# Mutating a minibinder against endoribonuclease YbeY

The target is endoribonuclease YbeY from the Patescibacteria group.

Target sequence: MSTISISHTIRNPWDTAGFEEIVRHILGPRYSVSIVLIGDTVAKKLNKQYRNKTSPANILTFPLTKNEAEIFLNVAGIKREAHRFGFTPSQHGRFLLIHGCLHLKGHTHGSTMERAEERALKKFAIR

Starting binder: MLDEDEELIFAMKHMARRMERIMRRGNINDAPFVKIIKKLLESGSEEAIDEFLDVLKKFVKIYPQ

This is the structural model for those sequences.
Amino acid sequence: MSTISISHTIRNPWDTAGFEEIVRHILGPRYSVSIVLIGDTVAKKLNKQYRNKTSPANILTFPLTKNEAEIFLNVAGIKREAHRFGFTPSQHGRFLLIHGCLHLKGHTHGSTMERAEERALKKFAIR
Amino acid sequence: MLDEDEELIFAMKHMARRMERIMRRGNINDAPFVKIIKKLLESGSEEAIDEFLDVLKKFVKIYPQ
Repeated sequence: MSTISISHTIRNPWDTAGFEEIVRHILGPRYSVSIVLIGDTVAKKLNKQYRNKTSPANILTFPLTKNEAEIFLNVAGIKREAHRFGFTPSQHGRFLLIHGCLHLKGHTHGSTMERAEERALKKFAIR
Repeated sequence: MLDEDEELIFAMKHMARRMERIMRRGNINDAPFVKIIKKLLESGSEEAIDEFLDVLKKFVKIYPQ
């Protein structure tokens, strides 16, 4: 059983360096994650369906079982948002993946999650 | 890239195949959901996608952005 798979619906290549390390570090070797790189159309469809919002999401995290998840990363949204955080698009992609994985681990928004994000960012996103 | 409808269909079929495997492995016997998954995998129609996403809400709540 694969613990990490990465699929692209977009045609242009995207830098997924570090994605496997991030998932294994935060969720462990027995958690299976499918990461699907998408654009605004898929992101908007899912965000409307699940959050009743008209804007495209940048990340959508689906916990399918206790140890299996599907994560959708919207590369168009990542490109638009990255500079707001002082990141390159690749760094921002890693940041969003860290965020999604911490939710899957059981974190909710708050100072504990923020500290975990900061530690993982230093290790994986800004290097 | 141009072909945004193909991107949606691919992404939804990808998740549906994964849900089918999860249900088989976990002995989740929900015949109506299996029928919806098969309809989506065969057709890729917008109606089938919408039905799949509606039923999936019963099993999955997504996390905040």

All structures and binding outcomes here are computer predictions, not measurements.

## Variant 1: R17→P

R17→P seems to hurt predicted binding badly. The binder's R17 sits in helix 1 and has no steady contact with the target, yet with proline there the binder cannot be placed with confidence. Proline lacks the backbone NH that a helix needs for hydrogen bonding, so it probably distorts the helix and displaces neighbours that do touch the target. The starting binder remains the working design.

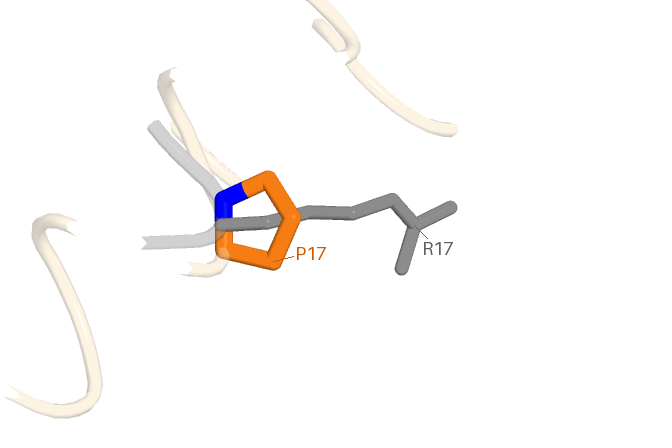
R17→P is shown with the old side chain gray and the new one orange; target residues, blue in other close-ups, are too distant to appear. Only one of the repeated predictions is pictured each time, with dashes for its possible hydrogen bonds; only those that persist from model to model count as bonds in the text.

## Variant 2: I49→W and Q65→S

Against the target, the form with I49→W and Q65→S is predicted to perform far worse than the working design. In binder helix 3, I49 only grazes target K45, whereas tryptophan rests against target L46. At the binder's tail, serine trades target A57 for I59, with which it makes a backbone hydrogen bond. Binder L53 also loses its contact with target K45 and its hydrogen bond to target Y50. Crowding by tryptophan is plausible, but the effects of the mutations cannot be separated.

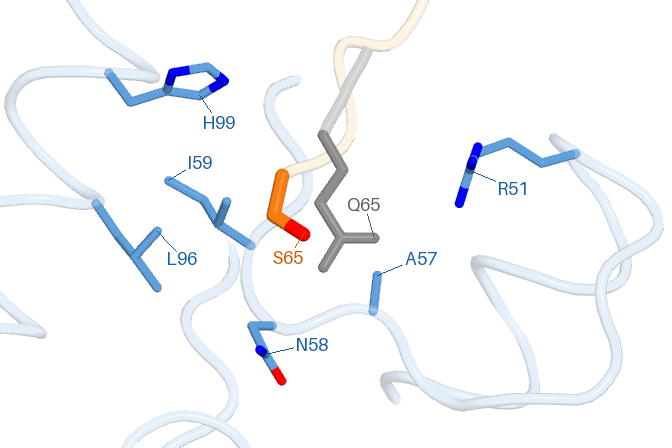
Q65→S is shown among target R51, A57, N58, I59, L96 and H99.

## Variant 3: I62→N

I62→N is unfavorable for predicted binding. Near the end of helix 3, binder I62 nestles among target Y50, R51, T61 and F62, and asparagine holds none of these contacts. A polar amide is probably a poor replacement for a branched hydrocarbon beside aromatic rings. The working design keeps isoleucine.

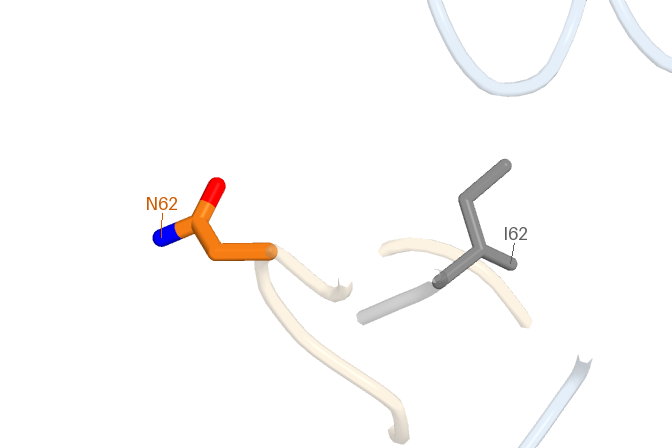
I62→N is shown with the old binder laid onto the new pose and no target residue close enough to draw.

## Variant 4: I22→R and K61→E

Together, I22→R and K61→E appear to do severe harm to predicted binding. Binder I22, in helix 1, lies against target L64, T65 and E68, while binder K61, in helix 3, just brushes target P63. The mutated binder has no reliable placement, so its contacts cannot explain the result. A charge beside the target's nonpolar L64 may be costly, but so may the charge reversal at binder position 61. Neither mutation is kept.

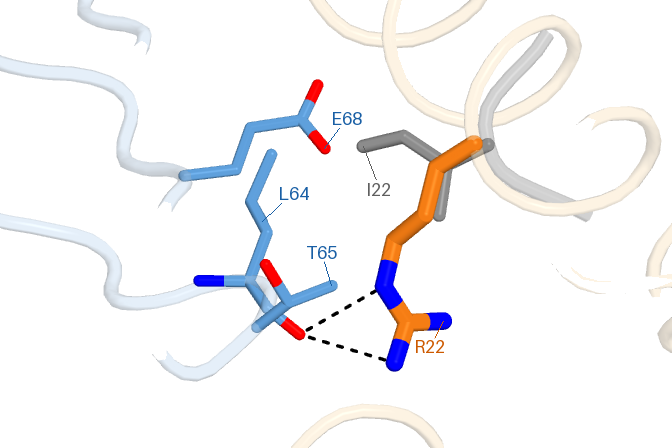
I22→R is shown with target L64, T65 and E68.

## Variant 5: L53→I

The L53→I form is predicted to bind better than the working design. At this helix 3 position, both side chains touch target K45, L46, Q49 and Y50. The hydrogen bond to target Y50 moves from the binder's backbone at position 53 to its backbone at V60, and binder M12 gains contact with target F72. Isoleucine is the same size as leucine but branches closer to the backbone, so the gain may come from shape. This variant becomes the working design.

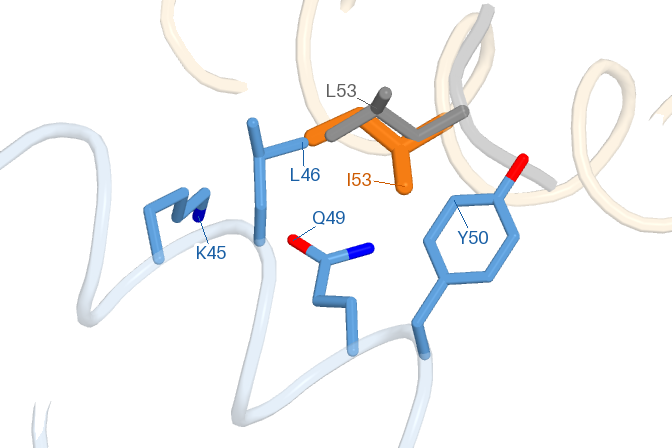
L53→I is shown with target K45, L46, Q49 and Y50.

## Variant 6: F33→L

F33→L is neutral for predicted binding. This position lies in binder helix 2, where neither side chain has a lasting contact with the target. Some contacts shift elsewhere, but one nonpolar residue presumably stands in well enough for the other. A tie leaves the working design unchanged.

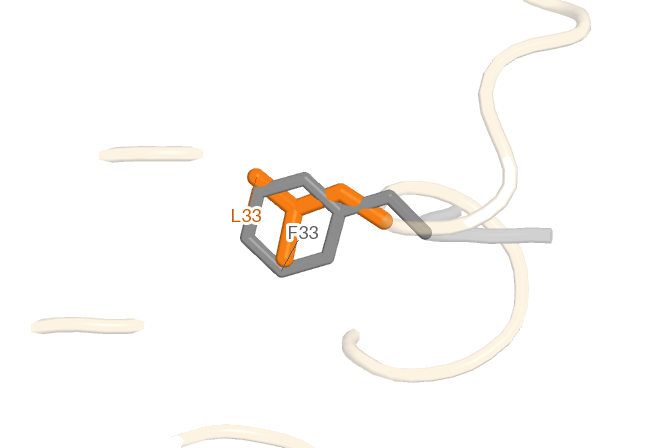
F33→L is shown with no target residue near enough to draw.

## Variant 7: Q65→M

Q65→M seems to weaken modelled binding. The binder's last residue leaves target A57 and settles against target I59, L96 and H99, reasonable company for methionine. However, binder Y63 loses its backbone hydrogen bond to target R51 and its contact with target L104, and binder P64 loses its backbone hydrogen bond to target H103. The new packing may pull these neighbours out of place. Glutamine stays.

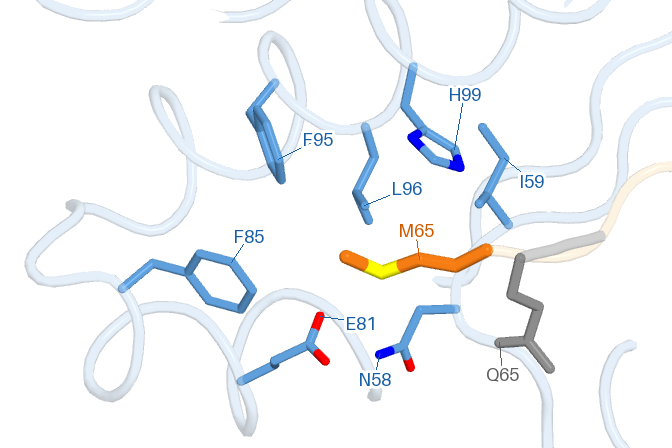
Q65→M is shown among target residues including I59, L96 and H99.

## Variant 8: A11→L

Against the target, the A11→L form is predicted to perform on a par with the working design. In binder helix 1, alanine touches only target V42, while leucine also reaches target T9, V36 and F72. Meanwhile, binder M12 loses target F72, and binder R18 loses its contact with target S34 and its salt bridge to target E68. Gains and losses may cancel here, and the working design stays as it is.

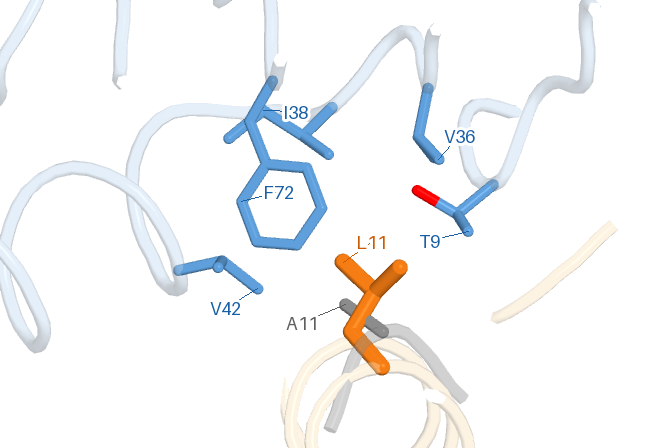
A11→L is shown with target T9, V36, I38, V42 and F72.

## Variant 9: V60→Q

V60→Q is computed to be unfavorable for binding. Binder V60, in helix 3, fits against the target's nonpolar F62, P63 and L64. Glutamine gives up that packing, although it hydrogen-bonds to target Y50 and the backbone of target P63. A polar group must shed water to form such bonds, so they probably fail to repay the lost hydrophobic contact. Valine is retained.

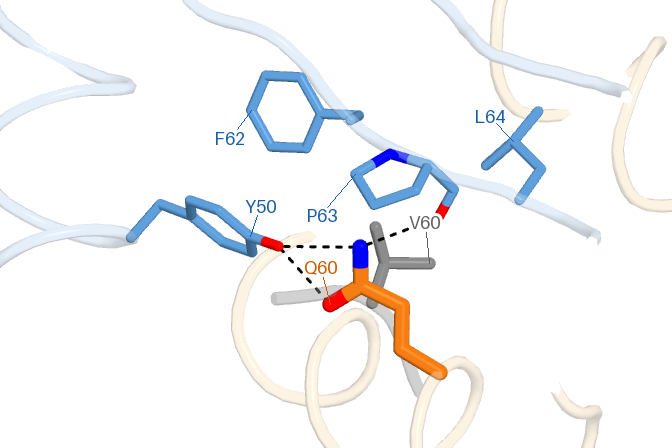
V60→Q is shown with target Y50, F62, P63 and L64.

## Variant 10: E4→P

E4→P seems not to matter for predicted binding. Binder E4 touches target T41 and hydrogen-bonds to it, while proline keeps the contact without the bond. Unlike position 17, this site is at the beginning of helix 1, where a backbone NH is not needed to hold the helix together. That probably explains the tolerance. The mutation is not carried forward.

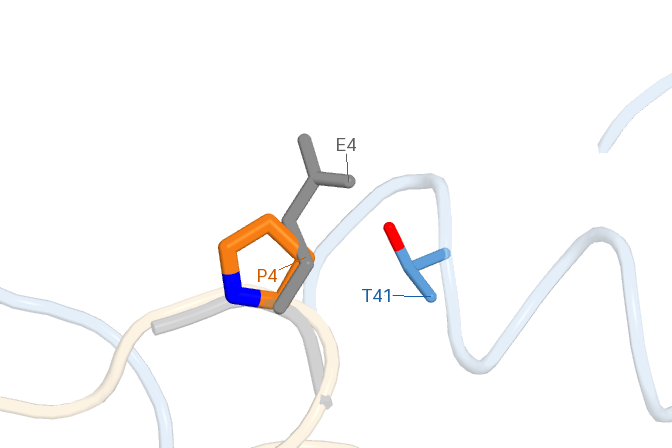
E4→P is shown beside target T41.

## Variant 11: I62→S

The I62→S form is expected to bind less well than the working design. Like asparagine, serine loses the isoleucine's contacts with target Y50, R51, T61 and F62. Both polar replacements give the same result, which suggests that this binder position needs nonpolar bulk. Isoleucine stays.

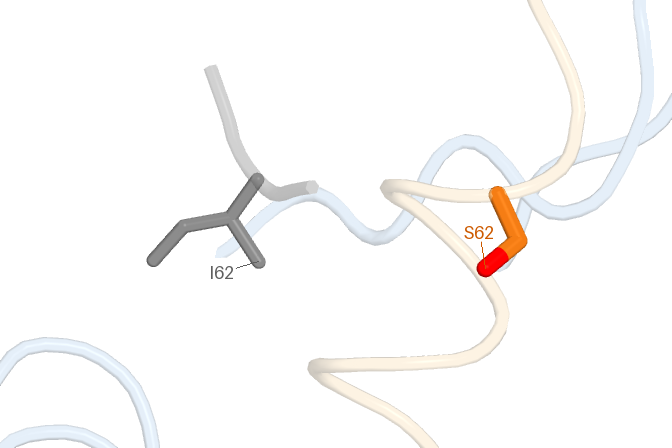
I62→S is shown with the old binder overlaid on the new pose and no target residue within drawing range.

## Variant 12: D50→E

D50→E is neutral for modelled binding. Binder D50, in helix 3, forms a salt bridge with target K45. The longer glutamate keeps the bridge, leans against that lysine and adds a backbone hydrogen bond to target Q49, while binder R18 loses its bridge to target E68. Either acid apparently serves here, and the working design keeps aspartate.

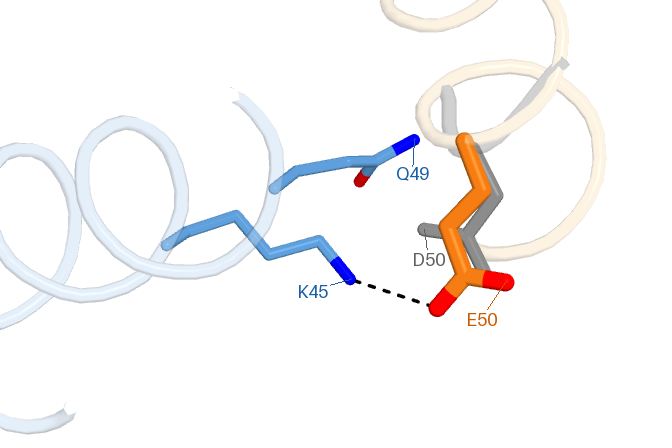
D50→E is shown with target K45 and Q49.

## Variant 13: M1→L and E4→R

M1→L with E4→R seems to reduce predicted binding sharply. At the binder's N terminus, leucine makes fuller contact with target R11 than methionine does. Arginine at position 4 still touches target T41 but loses the hydrogen bond. E4→P loses that bond without penalty, so this is unlikely to be the cause. The charge reversal may matter, but the local contacts do not explain so large a drop, and neither mutation is tested alone. Both are discarded.

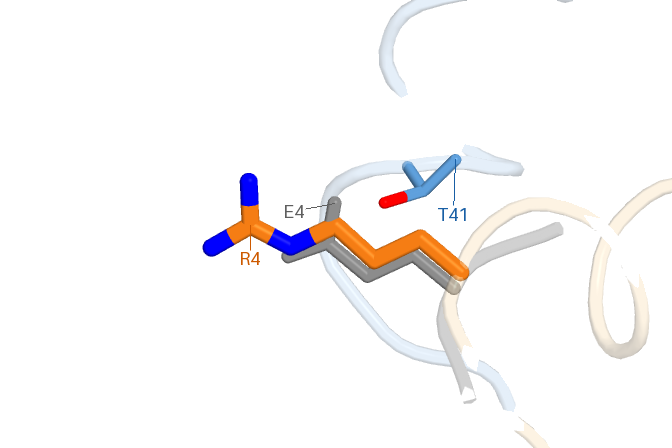
E4→R is shown beside target T41.

## Variant 14: L8→E and Y63→H

The form carrying L8→E and Y63→H performs worse in the prediction than the working design. In binder helix 1, L8 touches target V42 and K45; glutamate gains a salt bridge to the lysine but lets go of the valine. At the end of helix 3, histidine keeps the tyrosine's packing with target T61, P63, H103 and L104 but loses a hydrogen bond to the backbone of H103. Either loss could contribute, and neither mutation is kept.

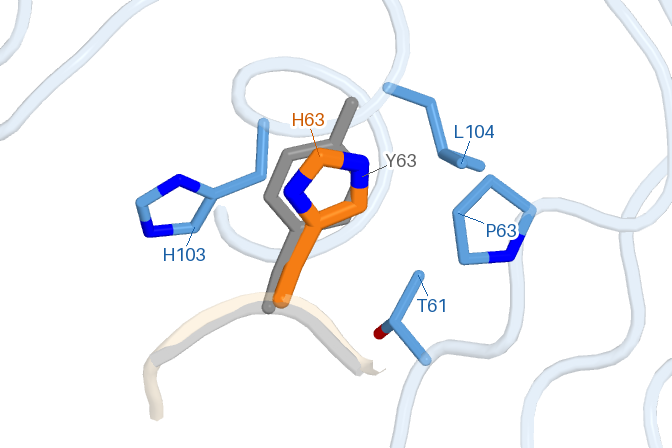
Y63→H is shown with target T61, P63, H103 and L104.

## Variant 15: I22→F

I22→F is unfavorable for computed binding. Binder I22 touches target L64, T65 and E68, but phenylalanine reaches only T65, and binder M19 also loses target L64. The rigid ring probably fits this spot poorly, so being nonpolar does not appear to be enough. The working design keeps isoleucine.

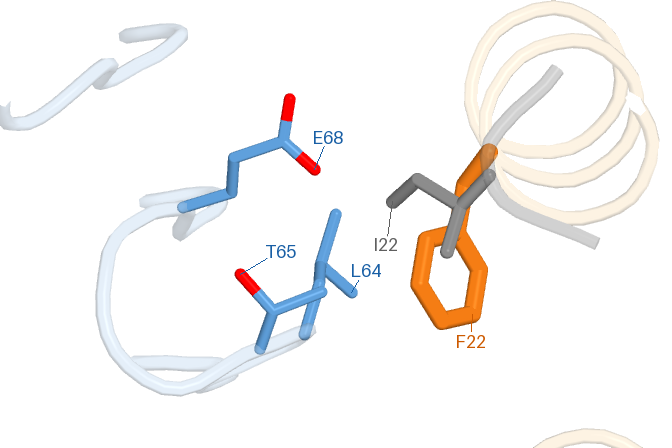
I22→F is shown with target L64, T65 and E68.

## Variant 16: M15→L and P64→G

Together, M15→L and P64→G seem to help predicted binding. In binder helix 1, leucine keeps methionine's contacts with target L64, E70 and F72 but gives up target F62, which binder L56 now touches. In the tail, glycine loses proline's hold on target H103 and only skims target P63, L64 and T65. The contacts offer no clear explanation. Leucine may fit more neatly, or glycine may relax the tail, but neither can be credited alone. Both enter the working design.

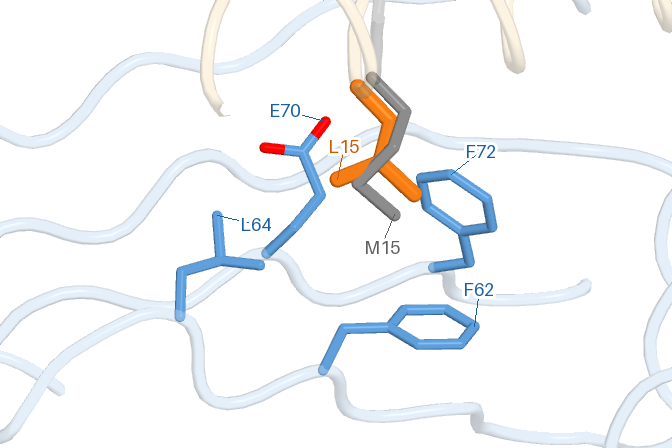
M15→L is shown with target F62, L64, E70 and F72.

## Variant 17: A11→L

Against the target, the A11→L form is now predicted to outperform the working design. Binder A11 here touches only target F72, whereas leucine spans target T9, V36, I38, V42 and F72, a largely nonpolar patch. Binder L8 also gains target L46, and binder D5 forms a salt bridge with target K45.

The same mutation is neutral in variant 8, before M15→L and P64→G. Binder positions 11 and 15 are a helical turn apart, so L15 may let L11 settle differently, though a role for G64 cannot be excluded. The mutation is kept.

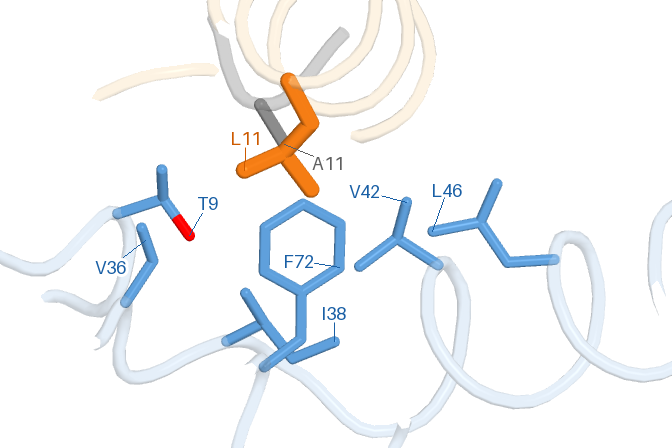
A11→L is shown with target T9, V36, I38, V42, L46 and F72.

## The resulting design

The best design combines A11→L, M15→L, L53→I and P64→G. It is predicted to bind far better than the starting binder, and its interface is modelled with confidence.

Final binder: MLDEDEELIFLMKHLARRMERIMRRGNINDAPFVKIIKKLLESGSEEAIDEFIDVLKKFVKIYGQ

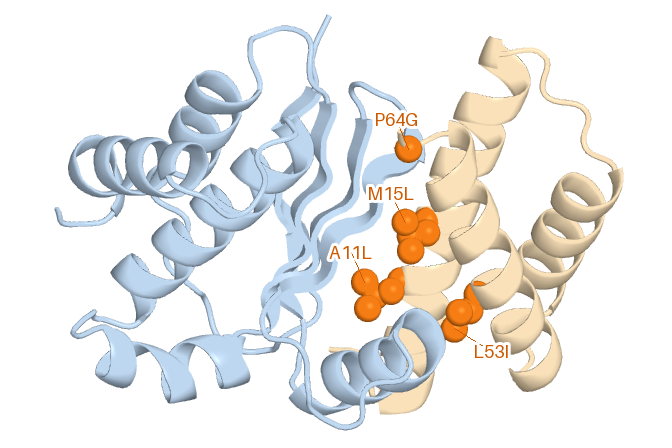
The final complex is shown with the target pale blue, the binder pale orange and the side chains that differ from the start as orange spheres.

## What this target wants from a binder

The predictions favor closely fitting aliphatic side chains on binder helices 1 and 3. On helix 1, L11 covers the target patch around V36, I38, V42 and F72, with a benefit seen only alongside binder L15 and G64. Binder L8 meets target V42 and L46, and binder L15 meets target E70 and F72. At binder position 22, beside target L64, isoleucine is preferred to phenylalanine. On helix 3, isoleucine is favored over leucine at position 53, against target Q49 and Y50, and valine over glutamine at position 60, against target F62 and P63. Binder I62 also beats polar replacements, although it is not among the final interface contacts.

Polar residues complete the modelled interface. Binder H14 and R18 engage target E70, binder R25 pairs with target E68, and binder D5 pairs with target K45. These are not tested by mutation, so their individual worth is unknown. Binder position 50 accepts either acid.

The predictions argue against proline in the middle of helix 1, polar residues at binder positions 60 and 62, and methionine at position 65. They favor a new contact mainly when the surrounding interface can accommodate it, so a neutral mutation can be worth retrying once its neighbours have changed.